Q: What is the target, and where does the binder sit?

A: It is a DUF1330 domain-containing protein from Alphaproteobacteria. The binder, a nanobody, sits on a mostly helical patch of aromatic and basic residues, bordered by strand and loop. All structures and outcomes here are computed, and none is measured in an assay.

Q: The target sequence is MFQMLTCFNLKRGVGLEEFGAALESFISHLRETGLALGGSGVKRRCVETHLDTDRERGHEFFFVMDFRDKAQSDAAFDYLKARTPEGFRRHRAVFSRVRDQVFICWQDA

The starting nanobody is QVQLVESGGGLVQAGGSLRLSCAASGSDFWFLKMGWYRQAPGKQRELVAAISFMDDIDYADSVKGRFTLSRDNAKNTVYLQMNSLKPEDTAVYYCNVQSRSDYWGQGTQVTVSS

Modelled complex:
């Protein structure tokens, strides 16, 4: 499995429910076209735990995309690069609403 | 090895125009923030314009309305159209690509004579 964490903040005035709907539409589109297995939906950072030891990230929100393997993630990358109407509309709907985004990818060691 | 090749600088009279180009090679950069910074003698390097992968463009206040940033993802190239140039635009202009590390071009001189 290949996974991609997106760390982000919402832009001023963007509601979480509005963003969650945009994200679900994007994840569903990639899943339905065979370009992803799915995703986690929006997660909020929980700082009320000693398990959260990171002092560097200022991000409030996260989501994880799940891919079968790196090849599927590469196909999704190329699909989004092509800016098809349906792909670009959903990709932009998510990322026009965020700021400070950082992407971290991993797979089995 | 990422390489950034700038072109289009030169000498122009005030009120004139120049178009800068920056071609990136060595990776696929459509997903990265790309843009231009400038540095005049005795001054700090400052942002001129940058474009995100979603085409959100950030312009310095001093160039808004006069400069236009665009990108061609197929060519991994950004363009800076500079109109209504002023002597205070005189600087070395640097192409920048932001990834895990910043990549910089070697710079191209723009000189605007009064």
């Amino acid at each position: 499995m290949f996974q991609m964490l997106t760390c982000f903040n919402l832009k001023r005035g963007v509601g979480l429910e509005e963003f969650g709907a945009a994200l679900e539409s994007f994840i569903s589109h990639l899943r339905e076209t065979g370009l992803a297995l799915g995703g986690s939906g929006v997660k909020r950072r929980c700082v009320e735990t000693h398990l959260d030891t990171d002092r560097e990230r200022g991000h409030e929100f996260f989501f994880v995309m799940d891919f079968r393997d790196k090849a599927q993630s590469d196909a999704a990358f190329d699909y989004l690069k092509a800016r098809t109407p349906e792909g670009f509309r959903r990709h932009r709907a998510v990322f026009s609403r965020v700021r400070d985004q950082v992407f971290i990818c991993w797979q089995d060691a | 090895q990422v390489q950034l090749v700038e072109s289009g600088g030169g000498l122009v009279q005030a009120g004139g125009s120049l178009r800068l180009s920056c071609a990136a090679s060595g990776s696929d950069f459509w997903f990265l923030k790309m843009g231009w910074y400038r540095q005049a003698p005795g001054k700090q390097r400052e942002l001129v314009a940058a474009i995100s992968f979603m085409d959100d463009i950030d312009y310095a206040d001093s160039v808004k309305g006069r400069f236009t940033l665009s990108r061609d993802n197929a060519k991994n190239t950004v363009y800076l159209q500079m109109n209504s140039l002023k002597p205070e635009d005189t600087a070395v202009y640097y192409c920048n690509v932001q990834s895990r590390s910043d990549y910089w071009g070697q710079g191209t001189q723009v000189t605007v004579s009064s």

How do they meet?

A: Numbering each chain sequentially, the binder's CDR1 reaches target residues including Phe77, Lys81 and Phe103. Its CDR2 meets the target's Phe88, His91, Arg92 and Phe95, with salt bridges to Lys11 and Arg83. Each mutant is compared with the parent sequence, the best design up to that point.

Q: What does M54V do? Met54 in CDR2 lies against target Phe88, His91, Arg92 and Phe95, with a backbone hydrogen bond to Arg92.

A: The change is computed to be favorable and enters the parent sequence. Val54 keeps those contacts, and the binder's Phe53 gains target Phe103. A shorter, less flexible side chain may fill the same space while letting its neighbor settle.

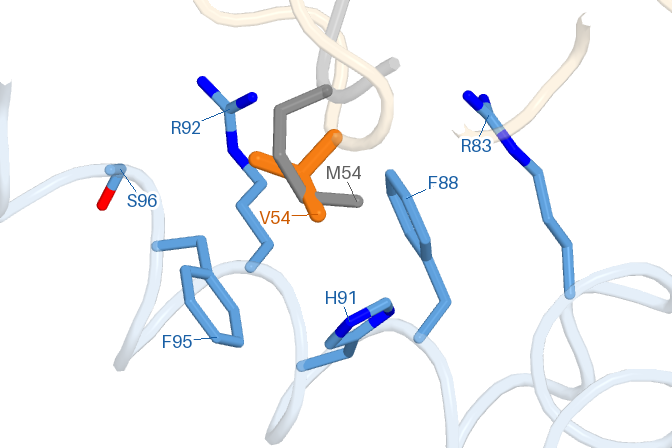
M54V near target Phe88, His91, Arg92 and Phe95, with the old side chain gray, the new one orange and target residues blue. Only one of the repeated predictions is pictured each time, with dashes for its possible hydrogen bonds; the description keeps to bonds found in a majority of the models.

Q: And D55E? Asp55 has a salt bridge with target Arg83 and a backbone hydrogen bond to Arg92.

A: This one is computed to be unfavorable. Glu55 keeps the salt bridge and leans against Arg83, but the hydrogen bond disappears. In this setting, the extra length may displace the backbone.

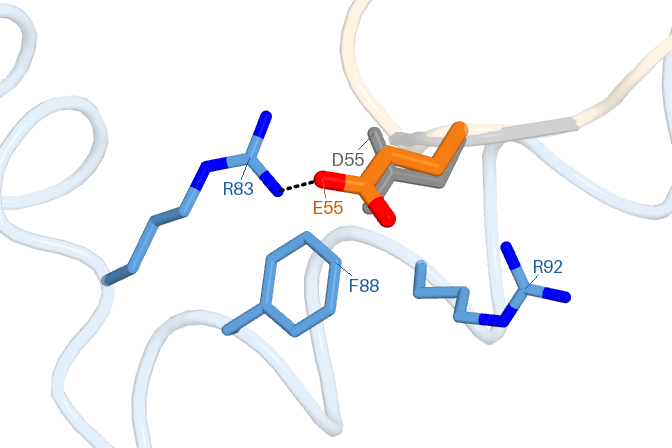
D55E with target Arg83, Phe88 and Arg92.

Q: What about F31P+F53M+V54I? Phe31 touches target Met4, Phe77 and Phe103. Phe53 touches His91, Phe95 and Phe103 and hydrogen-bonds to Arg83 through backbone, while Val54 sits beside Phe88 and Arg92.

A: Together they are computed to be strongly unfavorable. Pro31 has no lasting contact, Met53 keeps only the hydrogen bond, and Ile54 trades target Phe88 for Ser96. Lost aromatic packing is a likely cause, though no single change can be blamed.

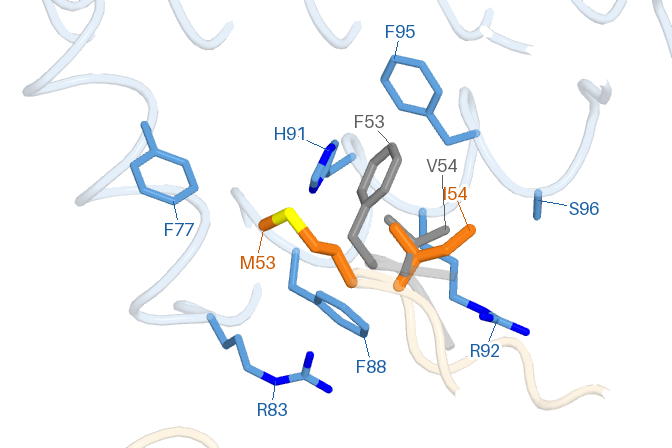
V54I and F53M among target Arg83, Phe88, His91, Arg92 and Phe95.

Q: Asp28 in CDR1 rests against target Lys81 in a salt bridge. How does D28N fare?

A: It is computed to be unfavorable. Asn28 holds no stable contact, and the binder's Phe31 loses target Met4. Asparagine is similar in size but neutral, which suggests the charge matters.

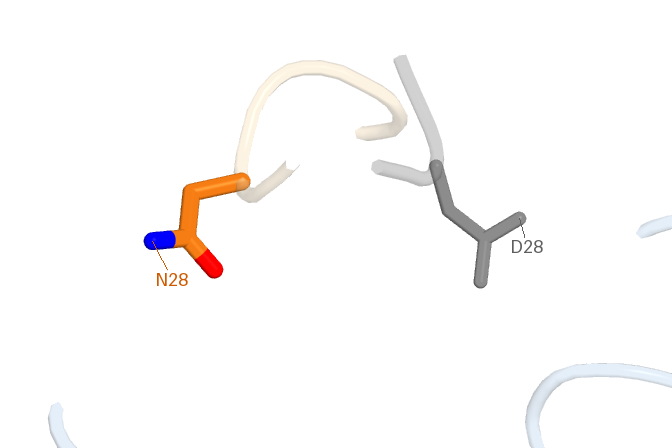
D28N, with the old binder overlaid on the new pose and no target residue near enough to draw.

Q: What happens with F31L, at the ring that touches target Met4, Phe77 and Phe103?

A: The computed effect is unfavorable. Leu31 retains Phe77 and Phe103 but misses Met4, and the binder's Asp28 no longer nestles against target Lys81. The smaller side chain may fill the space less well in this parent sequence.

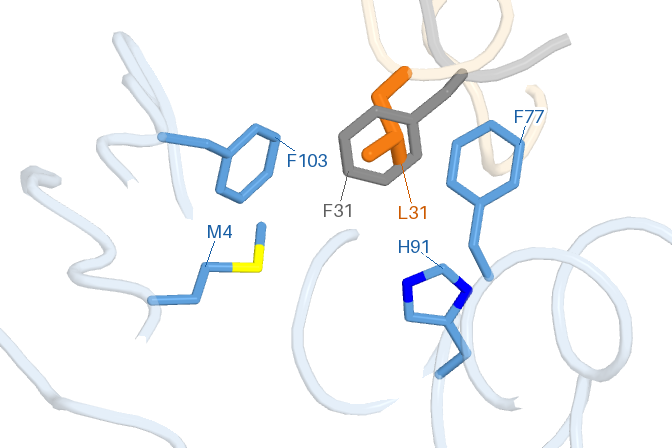
F31L with target Met4, Phe77, His91 and Phe103.

Q: Trp30 spans target Phe77, Leu80, Lys81 and His91. What does W30I bring?

A: It is computed to be about neutral, so the parent sequence stays. Ile30 touches only Phe77, and the binder's Asp28 loses Lys81. Meanwhile its Asp56 gains a salt bridge with target Arg92 and contact with Ser96, which may compensate.

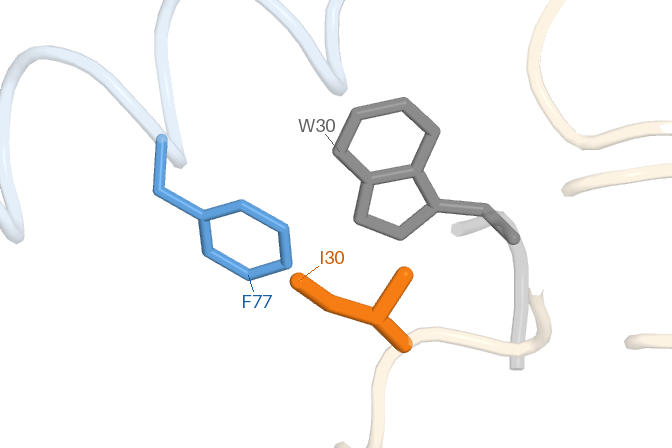
W30I beside target Phe77, with the old binder overlaid on the new pose.

Q: How about F31Y+S52D+V54M? Phe31 reaches target Met4, Phe77 and Phe103, Ser52 has no regular partner, and Val54 meets Phe88, His91, Arg92 and Phe95.

A: The mutant is computed to be highly unfavorable. Tyr31 keeps only Phe77, Asp52 finds no partner, and Met54 lacks Phe88 and His91. The binder's Asp56 loses target Lys11, and its Asp28 approaches the like-charged target Asp78. Thinner packing and poorer charge pairing probably both contribute.

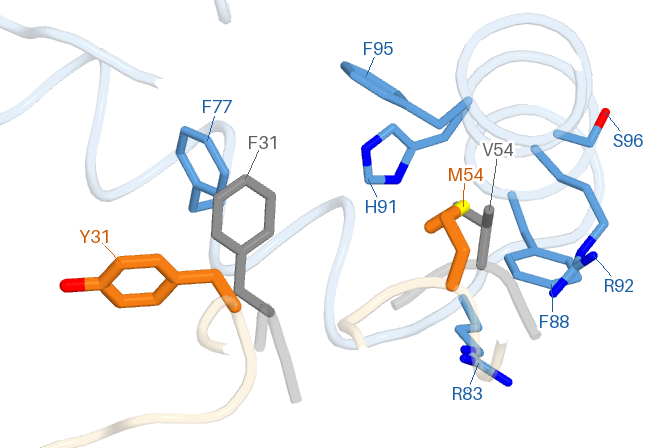
V54M and F31Y with target Phe77, Phe88, His91, Arg92 and Phe95.

Q: And D28Q+F31M+D55Q? The aspartates pair with target Lys81 and Arg83, and Phe31 lies against Met4, Phe77 and Phe103.

A: That combination is computed to be very unfavorable. Gln28 only grazes target Asp74, Gln55 just brushes Arg83 and Arg92, and Met31 touches Phe77 and His91. Neutral amides cannot replace the salt bridges, which plausibly explains part of the drop.

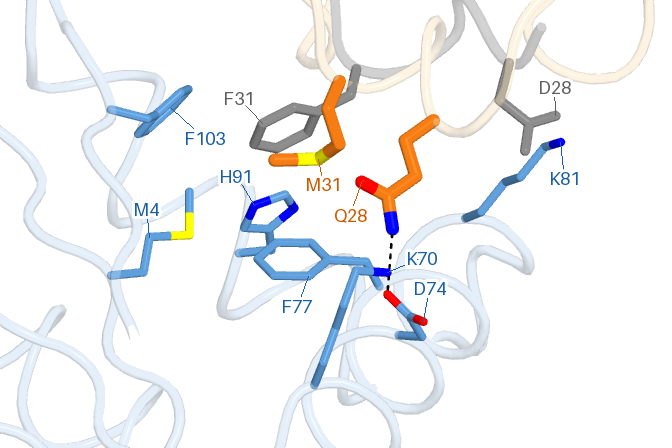
F31M and D28Q near target Asp74, Phe77, Lys81, His91 and Phe103.

Q: What of F53L+V54I+D55S? This CDR2 stretch covers target His91, Phe95 and their neighbors, with Asp55 paired to Arg83.

A: It is computed to be unfavorable by a wide margin. No reliable pose emerges, so contacts cannot explain the result. Removing a ring and a charge together may leave the loop poorly anchored.

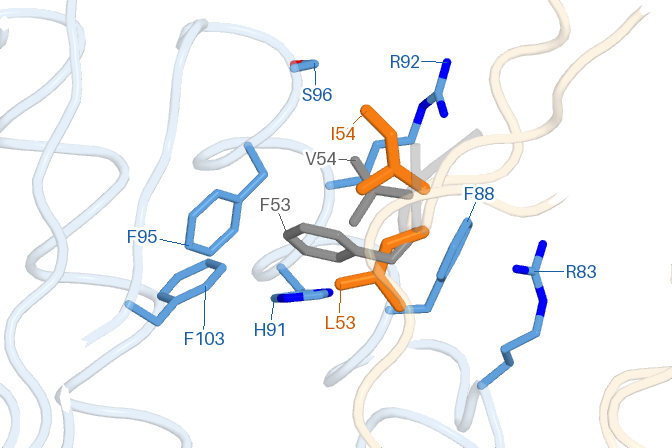
V54I and F53L with target Arg83, His91, Arg92, Phe95 and Phe103.

Q: D28R reverses the charge that pairs with target Lys81. What follows?

A: The reversal is computed to be unfavorable. Arg28 instead lies against target Asp74 and forms a salt bridge there. That pair apparently does not repay the loss, perhaps because it brings a positive charge near Lys81.

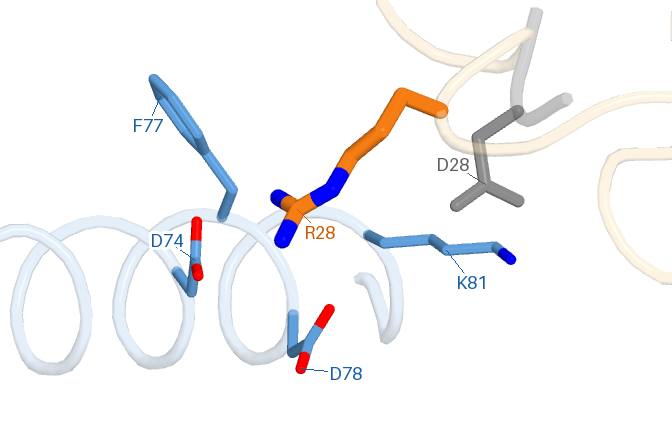
D28R with target Asp74, Phe77, Asp78 and Lys81.

Q: How does D28E+W30S+F53N do? Asp28 pairs with target Lys81, Trp30 covers Phe77, Leu80, Lys81 and His91, and Phe53 meets His91, Phe95 and Phe103.

A: The set is computed to be unfavorable. Glu28 has no persistent contact despite its charge, Ser30 touches only Lys81, and Asn53 keeps just the backbone hydrogen bond to target Arg83. The binder's Phe31 shifts toward target Leu80 and His91. Small polar groups probably cover this nonpolar surface poorly.

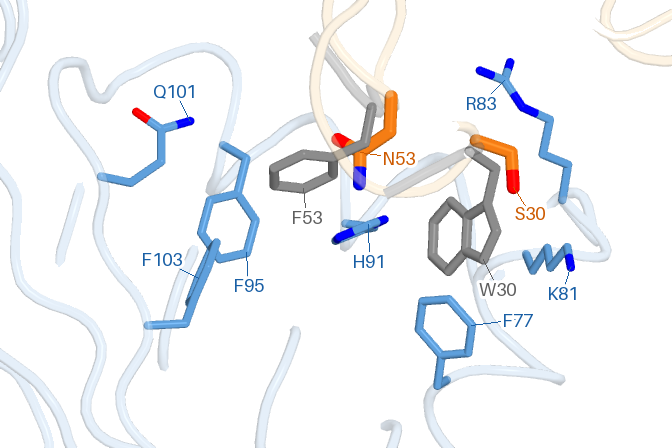
F53N and W30S with target Phe77, Lys81, Arg83, His91 and Phe95.

Q: What about W30L, where the tryptophan meets target Phe77, Leu80, Lys81 and His91?

A: Leucine is computed to be unfavorable here. It keeps all those partners, although the binder's Phe53 swaps target Phe103 for Gln101. Isoleucine kept less and was neutral, so the contacts at position 30 do not explain this outcome.

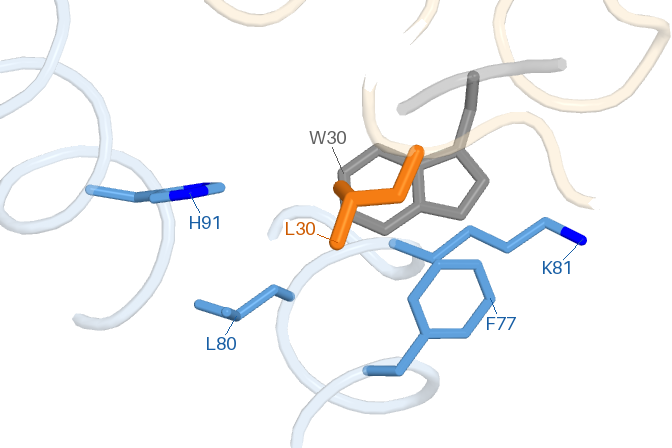
W30L with target Phe77, Leu80, Lys81 and His91.

Q: And W30F+D55E+D56E? Trp30 lies along target Phe77, Leu80, Lys81 and His91, while Asp55 and Asp56 pair with Arg83 and Lys11.

A: The trio is computed to be favorable and carries forward. Phe30 retains Phe77, Lys81 and His91. Both glutamates keep their salt bridges, with Glu55 also touching target Phe88 and holding the backbone bond to Arg92, and Glu56 reaching Ser96. The binder's framework Asn73 gains Lys81, though its Phe53 loses the bond to Arg83. The longer acids may add useful packing, but D55E alone was unfavorable, so context seems to matter.

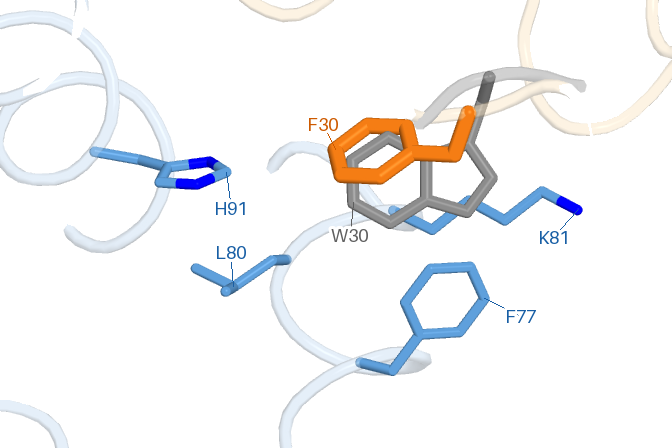
W30F with target Phe77, Leu80, Lys81 and His91.

Q: Asp28 now rests against target Phe77. What does D28Y do?

A: The change is computed to be strongly unfavorable. Tyr28 makes no lasting contact, the binder's Glu55 loses its bond to target Arg92, and its Asn73 leaves Lys81. A bulky, uncharged ring may unsettle the pose well beyond CDR1.

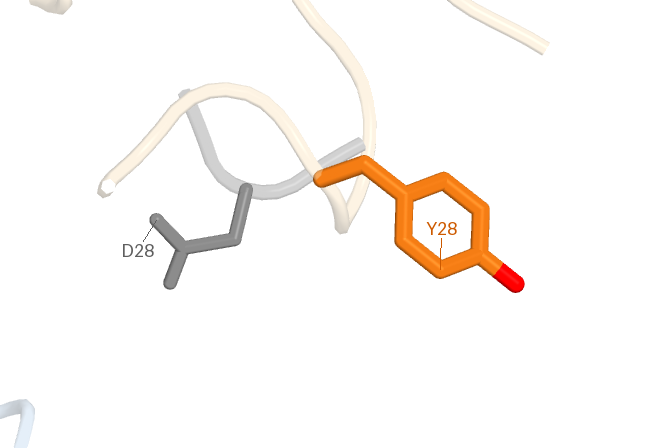
D28Y, with the old binder overlaid on the new pose and no target residue within drawing range.

Q: The binder's Ser101, in CDR3, has no regular target contact. How does S101R fare?

A: It is computed to make little difference and is not kept. Arg101 also finds no partner, though the binder's Phe53 picks up target Gln101. This position probably lies outside the interface.

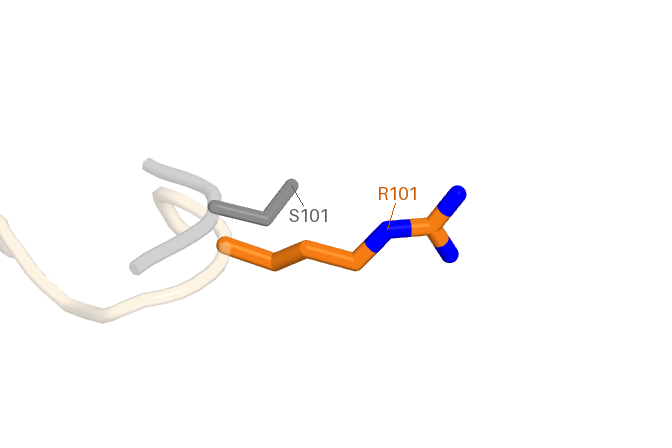
S101R, with no target residue close enough to show.

Q: What about D28N+F30E+F31M? All the original residues touch target Phe77, with Phe30 also on Lys81 and His91, and Phe31 on Phe103.

A: The computed result is markedly unfavorable. Asn28 loses contact, while Met31 keeps its partners. Glu30 stays against Phe77 and forms a salt bridge with Lys81, but loses His91. Moving the acid from 28 to 30 may put charge where nonpolar packing fits better, though the changes are not separated.

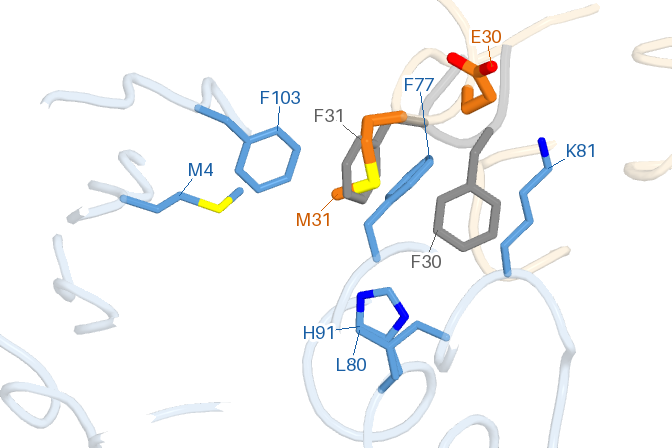
F30E and F31M with target Phe77, Lys81, His91 and Phe103.

Q: And F31L+L32H+S99M? Phe31 touches target Phe77 and Phe103, while the binder's Leu32 and Ser99 have no stable partners.

A: This mutant is computed to be favorable and becomes the parent sequence. Leu31 keeps both partners, His32 and Met99 make no steady contact, and the binder's Phe53 gains target Gln101 and Phe103. The effect may be indirect, through loop shape. F31L alone was unfavorable in an earlier parent sequence, and none of these changes can be credited individually.

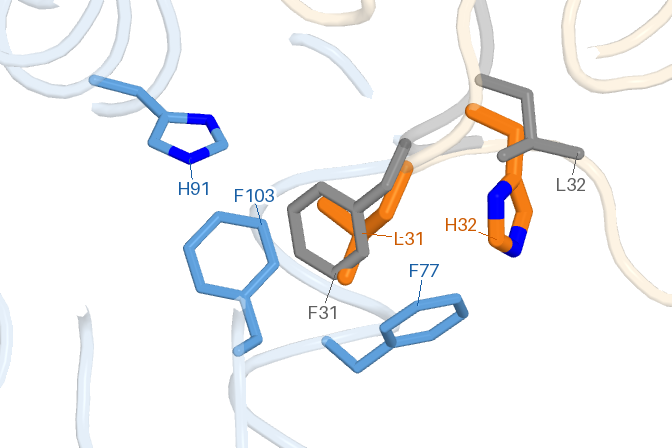
F31L and L32H with target Phe77, His91 and Phe103.

Q: Which design is best overall?

A: The last one, which differs from the start by W30F+F31L+L32H+M54V+D55E+D56E+S99M. It is computed to be far more favorable than the start, with a confidently predicted interface.

Its sequence is QVQLVESGGGLVQAGGSLRLSCAASGSDFFLHKMGWYRQAPGKQRELVAAISFVEEIDYADSVKGRFTLSRDNAKNTVYLQMNSLKPEDTAVYYCNVQMRSDYWGQGTQVTVSS

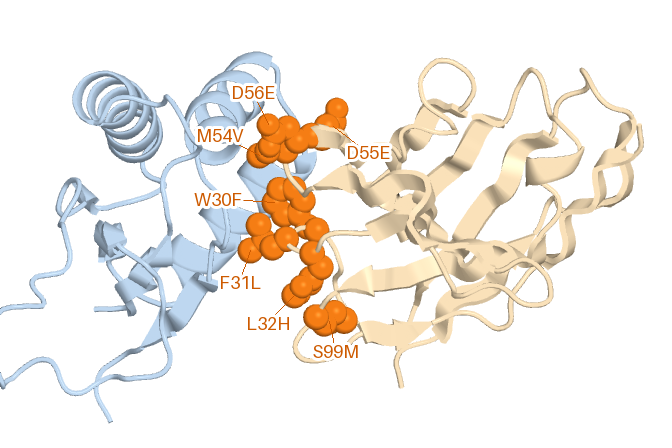
The whole final complex, with the target pale blue, the binder pale orange and side chains that differ from the start as orange spheres.

Q: What does this target want from a binder?

A: The predictions favor a nonpolar center edged with acids, supplied mainly by CDR1 and CDR2. Binder Phe30 covers target Phe77, Leu80, Lys81 and His91, and Leu31 meets Phe77 and Phe103, although the preferred hydrophobic residues seem to depend on their neighbors. Binder Phe53 lies across target His91, Phe95, Gln101 and Phe103, and every mutant replacing it fares worse, always alongside other changes. Compact Val54 fits against target His91, Arg92 and Phe95, with a backbone hydrogen bond to Arg92.

At the edges, the predictions favor binder Asp28 for target Lys81, and acids at 55 and 56 for Arg83 and Lys11, with glutamates succeeding when combined with Phe30. They disfavor neutral or positive replacements for Asp28, and combinations that remove the acid at 55 or put polar residues or proline into the nonpolar center.